# Mutating an antibody Fv against an Ig-like domain

A site that mixes exposed hydrophobic strands with charged loops poses a double problem: a binder must cover the nonpolar surface while accommodating the charges beside it. Here the site belonged to an Ig-like domain-containing protein from Boreoeutheria, and the binder was an antibody Fv. All structures and binding outcomes were computed, and none was measured.

Target sequence: GDSVTQTEGVVTLPEKASLTLKCTYQSSYSGFLLWYVQYQNKELEMLLKSSLGNQKVTSRGFEATHISSDSSFHLQKSSGQTSDSAVYYCALSDK

Starting Fv: VH: QVQLQESGPGLVKPSQTLSLTCSFSGFSLPRSFVSLGWIRQPSGKGLEWLAHIDPFNEKDYNPSLKSRLTISKDTSKNQVSLKITSVTAADTAVYFCAHLRSMTLDRRYWGQGTLVTVSS VL: DIQMTQSTSSLSASVGDRVTITCRASQSISNFLNWYQQKPGKAVKLLIYYASKLGSGVPSRFSGSGSGTDYTLTISSLQQEDFATYFCQQHDSDPLTFGQGTKLEIK

Folding the sequences together gives this model.
């Protein structure tokens, strides 16, 4: 069946530290991939969405590249802030 | 084990508001990325999608019924609710709660359904 | 809105038969099509997703095919537990819409 595997999404981030969270998926069709975030005591927020294969997306200093050959959508931020401490989720969407 | 259970009034009088609740267990909305929603089936008829709500609190409604529908969620109680205002006999149906989108694309879970009859 | 049409509302068959149920969309839905099985008093079960992929725990006698506007569910050798109502459903665009269902009955 289809699945998504990610690095543990609970992140405590020191100032200026880099953040990398891995996400891989198993699915035989092109879907949409999402990263979203939940800050303490807040609602979920969309962070990144890949709308097409082999696409780099960026928002709020975060970036991810959807690489179809690796089935991956890894999240990166090169210079983070303590305010980036949150719970991060990767998901596969069917449209 | 994922479970969805609908709860409703059974009988509602015309012109009143129908309130439905879906209680769920075996998953969490933030971690599982699912849209939950409502589908109804009048006796002997097909399925009609009513509404869904996603983890970002984005709501989508069937356009033909949108003015009468309100969907909401309470993540702390693991509940999704639907209200239908100004009901008529045409709203008599079995109402299902279901996963409409899911992180695990090969699975869609539905509740068993709850019958609501609109009658004087 | 995308209308989904199942032209056959009822179909009679015997155990061991090969059964085909069709579903037509009013416009191309790019394989964003699910098939569901409904039995009275039981939760609806996903059989096929993305037009042709087998749902979790679904027996291999079920298969889906088609593309564009025309889609087919096939049961290769009907078993007694397969007598049910079958619905197609598109999720290419909102509103989500269903076929009216095909009831598979014992001959």
């Amino acid at each position: 069946g289809d699945s998504v595997t990610q690095t543990e999404g609970v992140v405590t981030l020191p100032e200026k530290a880099s953040l990398t969270l891995k996400c891989t998926y198993q699915s035989s069709y092109s879907g949409f991939l999402l990263w979203y975030v939940q800050y303490q005591n807040k609602e979920l927020e969309m962070l990144l969405k890949s709308s097409l294969g082999n696409q780099k997306v960026t928002s709020r200093g975060f970036e991810a590249t959807h690489i179809s050959s690796d089935s991956s959508f890894h999240l990166q931020k090169s210079s983070g802030q303590t305010s980036d401490s949150a719970v991060y989720y990767c998901a596969l969407s069917d449209k | 084990q994922v479970q969805l259970q609908e709860s409703g009034p059974g009988l509602v009088k015309p012109s009143q508001t129908l309130s439905l609740t879906c209680s769920f267990s075996g998953f969490s909305l933030p971690r599982s990325f699912v849209s939950l929603g409502w589908i109804r089936q009048p006796s002997g008829k097909g399925l009609e999608w009513l509404a869904h709500i996603d983890p970002f609190n984005e709501k989508d409604y069937n356009p033909s019924l949108k003015s009468r529908l309100t969907i909401s969620k309470d993540t702390s109680k693991n509940q999704v609710s639907l209200k239908i205002t100004s009901v008529t006999a045409a709203d008599t149906a079995v109402y299902f709660c279901a996963h409409l989108r899911s992180m695990t694309l090969d699975r869609r879970y539905w509740g068993q359904g709850t019958l609501v009859t609109v009658s004087s | 809105d995308i209308q989904m049409t199942q032209s056959t509302s009822s179909l009679s068959a015997s155990v061991g038969d090969r059964v085909t149920i069709t579903c037509r969309a009013s416009q191309s839905i790019s394989n964003f099509l699910n098939w569901y099985q409904q039995k009275p008093g039981k939760a609806v079960k996903l059989l096929i997703y993305y037009a042709s992929k087998l749902g979790s725990g679904v027996p291999s006698r079920f298969s889906g095919s088609g593309s564009g506007t025309d889609y087919t569910l096939t049961i290769s050798s009907l078993q007694q537990e397969d007598f049910a109502t079958y619905f197609c459903q598109q999720h290419d665009s909102d509103p989500l819409t269903f076929g009216q269902g095909t009831k598979l009955e014992i001959k």

Numbering was sequential along each chain. Each variant was compared with the reference, the best design up to that point.

## Heavy-chain Asp106 to Ser

In the predictions, this variant looked like neither a better nor a worse binder than the starting Fv. Asp106, in CDR-H3, only grazed target Gly1 and Asp2, and serine made no lasting contact, so there was apparently little to lose.

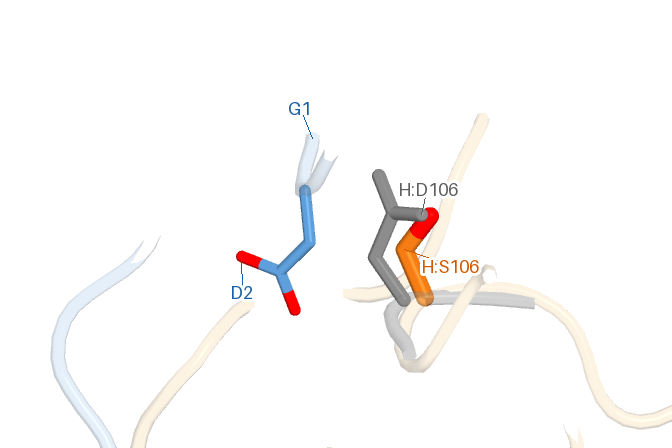
Heavy-chain Asp106 (gray) to Ser (orange), with target Gly1 and Asp2 in blue. In every panel, a dashed line is a polar contact in that particular model; the text goes by what most predictions agree on, which may be fewer bonds.

## Light-chain His91 to Asp

With aspartate here, the predicted verdict for binding was severe impairment. His91, in CDR-L3, had rested against target Asp94. Repulsion between carboxylates was a plausible cause, but the variant could not be placed reliably on the target.

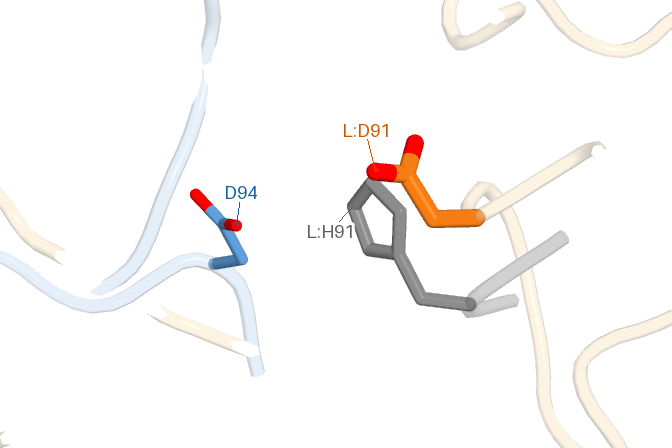
Light-chain His91 to Asp, with target Asp94.

## Heavy-chain Phe56 to Val

Predicted engagement of the target intensified. Phe56, in CDR-H2, had contacted target Tyr36, Leu44, Glu45 and Met46, and valine kept all but Leu44. Heavy-chain Pro55 now reached target Tyr36, and heavy-chain Asp106 hydrogen-bonded to the backbone of target Asp2, although heavy-chain Met103 and Leu105 lost target Ala91 and Asp2, respectively. A smaller hydrophobic group may have let the loop settle closer. This variant became the reference.

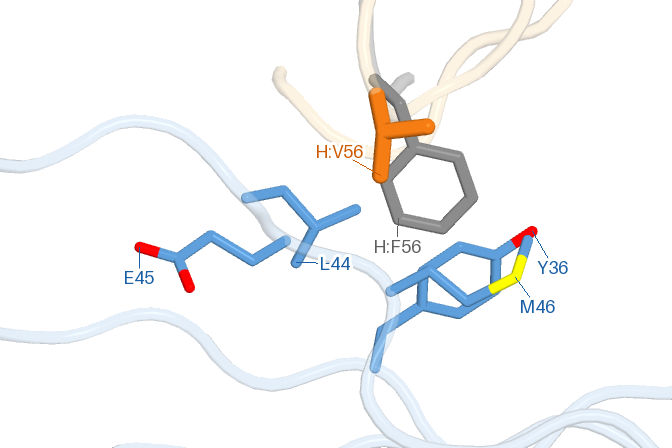
Heavy-chain Phe56 to Val, with target Tyr36, Leu44, Glu45 and Met46.

## Heavy-chain Ser102 to Met

The substitution was neutral for predicted affinity and was not kept. Both CDR-H3 residues merely brushed target Leu92, Ser93 and Asp94, so the longer side chain added no real packing.

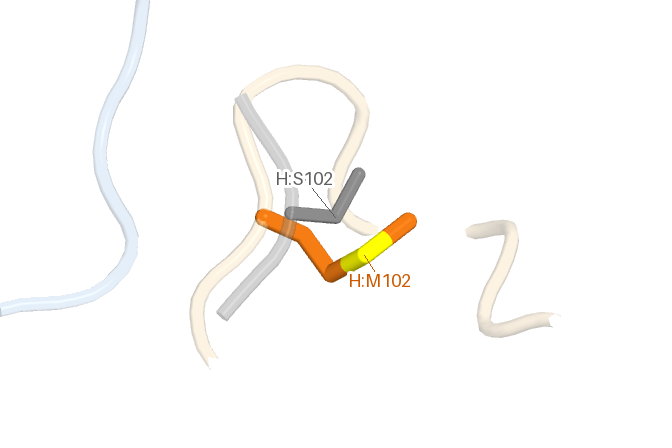
Heavy-chain Ser102 to Met.

## Heavy-chain Asn57 to Ser

As modelled, this variant looked about as good a binder as the reference, which stayed. Asn57, in CDR-H2, had hydrogen-bonded to target Glu43, which serine scarcely reached. That bond was probably worth little, as is common where water competes.

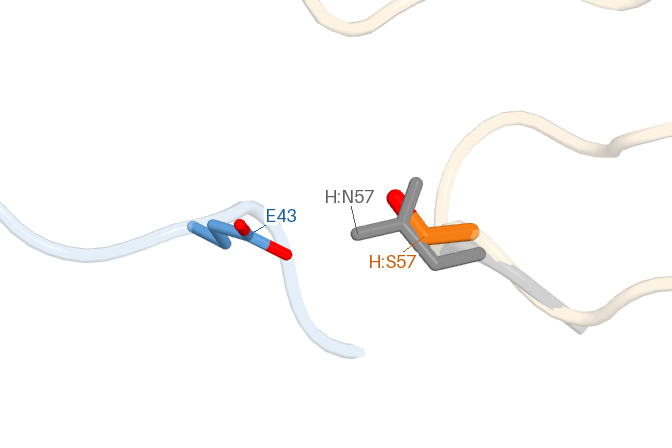
Heavy-chain Asn57 to Ser, with target Glu43.

## Light-chain His91 to Asp, alongside heavy-chain Val56

On the newer reference, the computed verdict was again impairment, though less severe. Light-chain Asp91 made a backbone hydrogen bond with target Lys95, but put a negative charge beside target Asp94, where histidine had packed. Heavy-chain Asp106 also lost target Asp2. This geometry supported repulsion as the explanation, and His91 stayed.

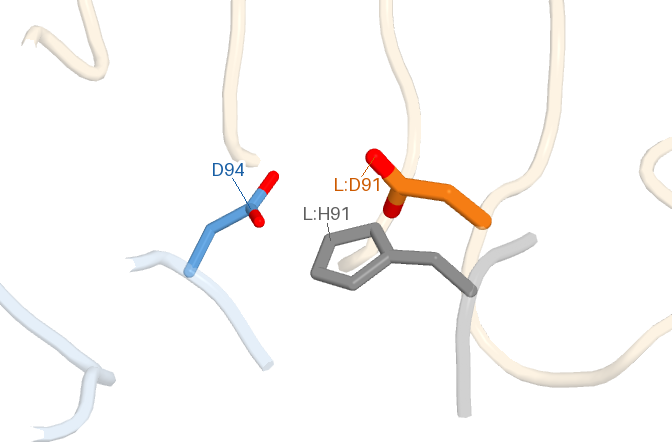
Light-chain His91 to Asp, with target Asp94.

## Heavy-chain Ser102 to Asn

Modelled engagement persisted essentially unchanged. Like serine, asparagine only skimmed target Leu92, Ser93 and Asp94. Its amide found no steady partner there, and the reference stood.

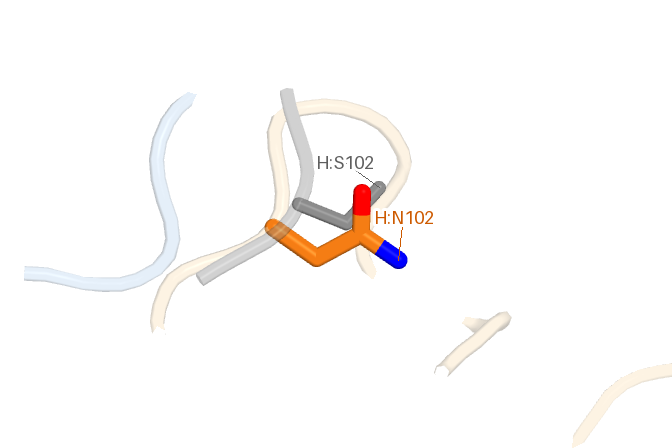
Heavy-chain Ser102 to Asn.

## Heavy-chain Phe33 to Trp

This mutation enhanced predicted affinity. Phe33, in CDR-H1, had lain against target Tyr36, Leu44, Tyr89 and Ala91. The Fv shifted, and tryptophan covered target Leu34, Tyr36, Met46, Ala91 and Ser93, hydrogen-bonding to the last. Heavy-chain Pro30 gained a backbone hydrogen bond to target Tyr36, which heavy-chain Pro55 and Val56 no longer touched.

An indole offers a broader face than a phenyl ring, plus an NH donor, which probably suited this hydrophobic patch with its polar edge. The variant, carrying Val56 and Trp33, became the reference.

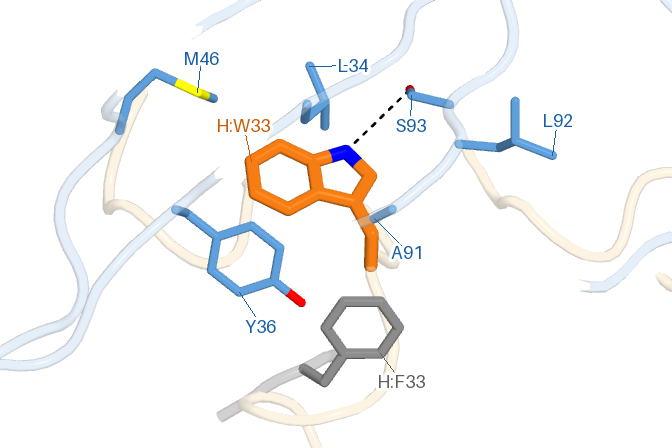
Heavy-chain Phe33 to Trp, with the old binder overlaid on the new pose and target Leu34, Tyr36, Met46, Ala91, Leu92 and Ser93 drawn.

## Heavy-chain Leu105 to Thr

The variant looked equivalent to the reference in predicted binding and was set aside. Leu105, in CDR-H3, had packed against target Tyr29 and Asp94, whereas threonine only grazed target Asp2 and Tyr29. New packing by light-chain Tyr49 on target Tyr29 and light-chain Lys53 on target Ser28 may have compensated.

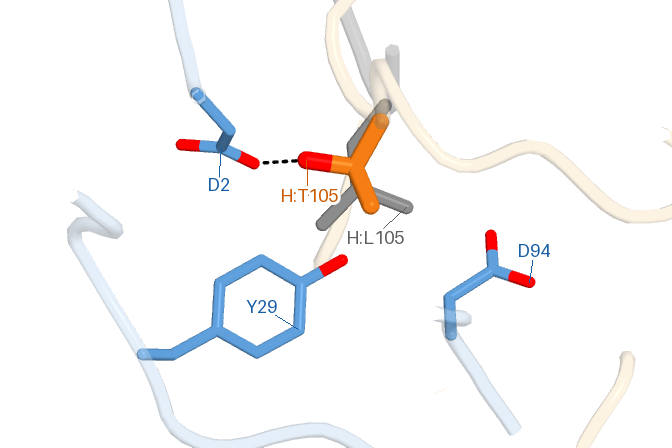
Heavy-chain Leu105 to Thr, with target Asp2, Tyr29 and Asp94.

## Heavy-chain Arg101 to Tyr

With tyrosine introduced, binding was predicted to suffer. Arg101, in CDR-H3, had formed a salt bridge with target Asp94 and a hydrogen bond to the backbone of target Lys95. Tyrosine lay against both residues but made neither bond. Packing apparently could not replace charge pairing, and arginine stayed.

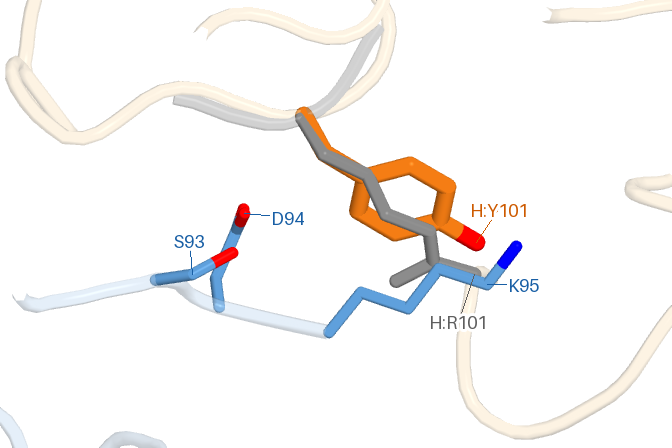
Heavy-chain Arg101 to Tyr, with target Ser93, Asp94 and Lys95.

## Heavy-chain Trp33 to Thr

Computed engagement waned sharply. Threonine gave up the indole's broad coverage and its bond to target Ser93, making only glancing contact with target Leu44 and Tyr89. The Fv moved, and heavy-chain Pro30 lost its bond to target Tyr36. Threonine was presumably too small to span the strands, and Trp33 was retained.

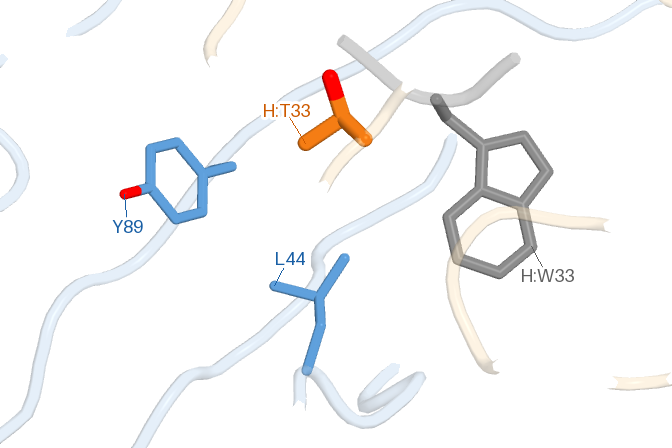
Heavy-chain Trp33 to Thr, with the old binder overlaid on the new pose and target Leu44 and Tyr89 drawn.

## Heavy-chain Leu100 to Asn

The substitution reduced predicted affinity and was dropped. Leu100, in CDR-H3, had no persistent target contact, and asparagine hardly met target Asp94. Yet heavy-chain Trp33 lost target Ser93, and heavy-chain Val56 lost target Met46. The effect seemed indirect: leucine may have supported the binding loops from within the Fv.

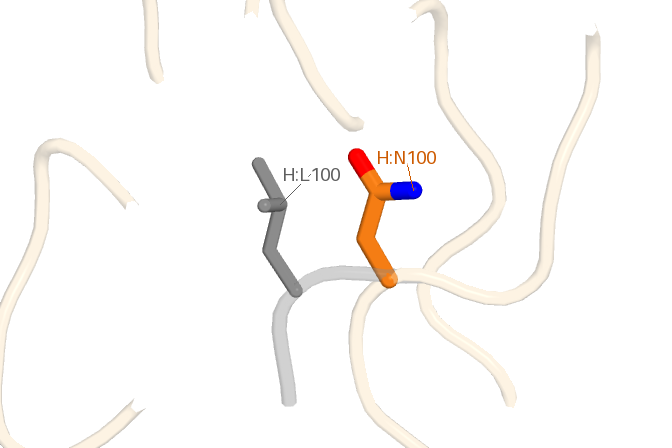
Heavy-chain Leu100 to Asn.

## Light-chain Phe32 to Ser

In the model, this variant looked like neither a stronger nor a weaker binder, so the reference remained. Phe32, in CDR-L1, had leaned on target Tyr29 and Lys95, while serine just brushed Lys95. A new backbone hydrogen bond between heavy-chain Ser102 and target Asp94 may have offset the loss.

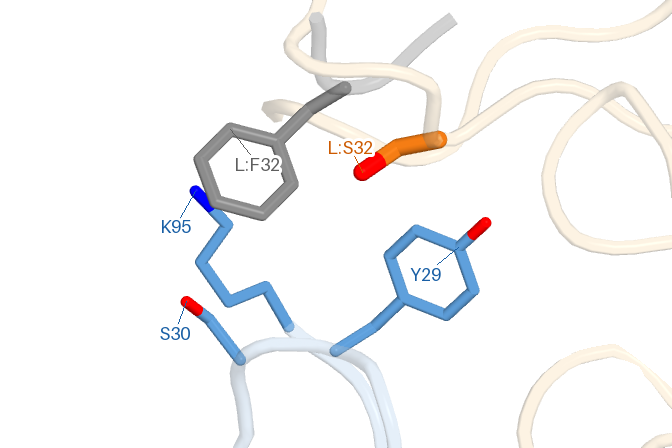
Light-chain Phe32 to Ser, with target Tyr29, Ser30 and Lys95.

## Heavy-chain Pro30 to Ala

With alanine here, the predicted verdict was a large impairment. Pro30, in CDR-H1, had packed against target Tyr89 and made a backbone hydrogen bond to target Tyr36. Alanine held neither contact, the pose changed, and heavy-chain Trp33 lost target Leu34, Met46 and its bond to Ser93. Proline's rigid ring probably shaped the loop that presented the tryptophan, and it stayed.

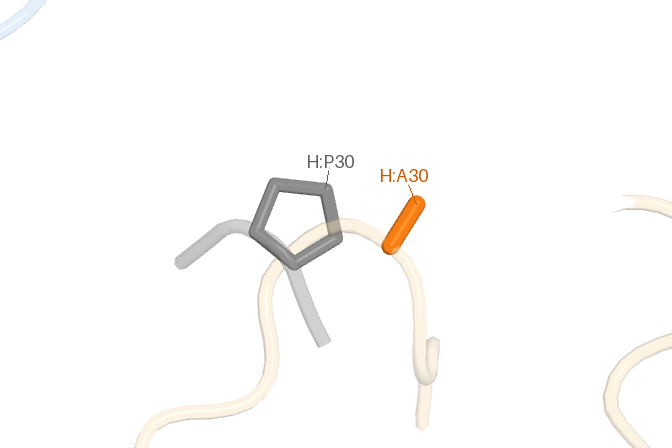
Heavy-chain Pro30 to Ala, with the old binder overlaid on the new pose.

## Heavy-chain Ser102 to Gly

Predicted engagement strengthened, and the mutation was kept. Serine had only grazed target Asp94, whereas glycine made a backbone hydrogen bond to it. The binder's light-chain Asp94 also gained packing against target Lys95.

Methionine and asparagine had been neutral here on an earlier reference, so relief of crowding seemed a less likely cause than glycine's backbone freedom. The hydrogen bond alone was an uncertain explanation, since serine had also formed it in variants that did not improve.

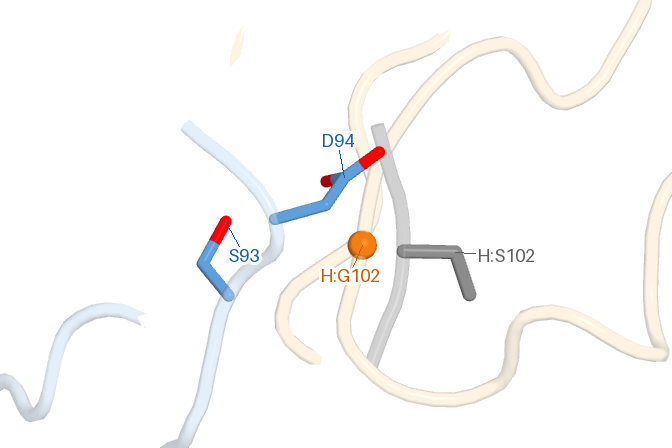
Heavy-chain Ser102 to Gly, with target Ser93 and Asp94.

## The final design and what the target favored

The best design combined heavy-chain Phe33 to Trp, Phe56 to Val and Ser102 to Gly. It was predicted to bind far better than the starting Fv, with a confidently modelled interface.

Final Fv: VH: QVQLQESGPGLVKPSQTLSLTCSFSGFSLPRSWVSLGWIRQPSGKGLEWLAHIDPVNEKDYNPSLKSRLTISKDTSKNQVSLKITSVTAADTAVYFCAHLRGMTLDRRYWGQGTLVTVSS VL: DIQMTQSTSSLSASVGDRVTITCRASQSISNFLNWYQQKPGKAVKLLIYYASKLGSGVPSRFSGSGSGTDYTLTISSLQQEDFATYFCQQHDSDPLTFGQGTKLEIK

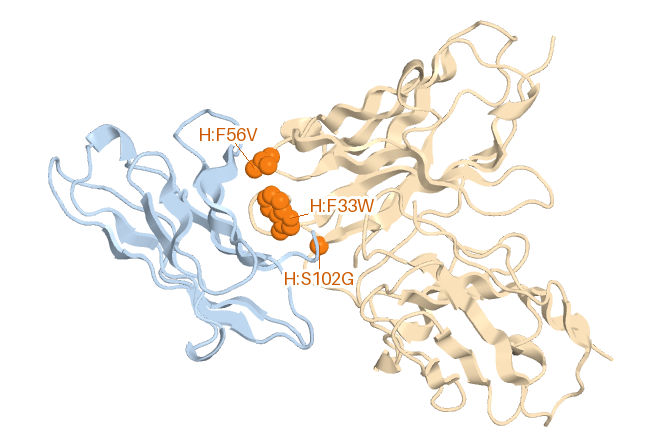
The final complex, with the target pale blue, the binder pale orange and the side chains that differ from the start as orange spheres.

Over the target's hydrophobic strands, the predictions favored a large aromatic hydrogen-bond donor at heavy-chain position 33, proline at 30 and a compact hydrophobic residue at 56. Around target Asp94, they favored a positive side chain at heavy-chain 101, glycine at 102 and histidine at light-chain 91. The final model also had salt bridges from heavy-chain Arg108 to target Asp94, and from heavy-chain Asp60 and light-chain Asp94 to target Lys95, although no mutation tested them.

Heavy-chain positions 57, 105 and 106 and light-chain 32 each tolerated a small polar residue. The changes to avoid, by these predictions, were an acid at light-chain 91 and, in the heavy chain, a small residue at 33, loss of Pro30, loss of the charge at 101 and a polar replacement for Leu100.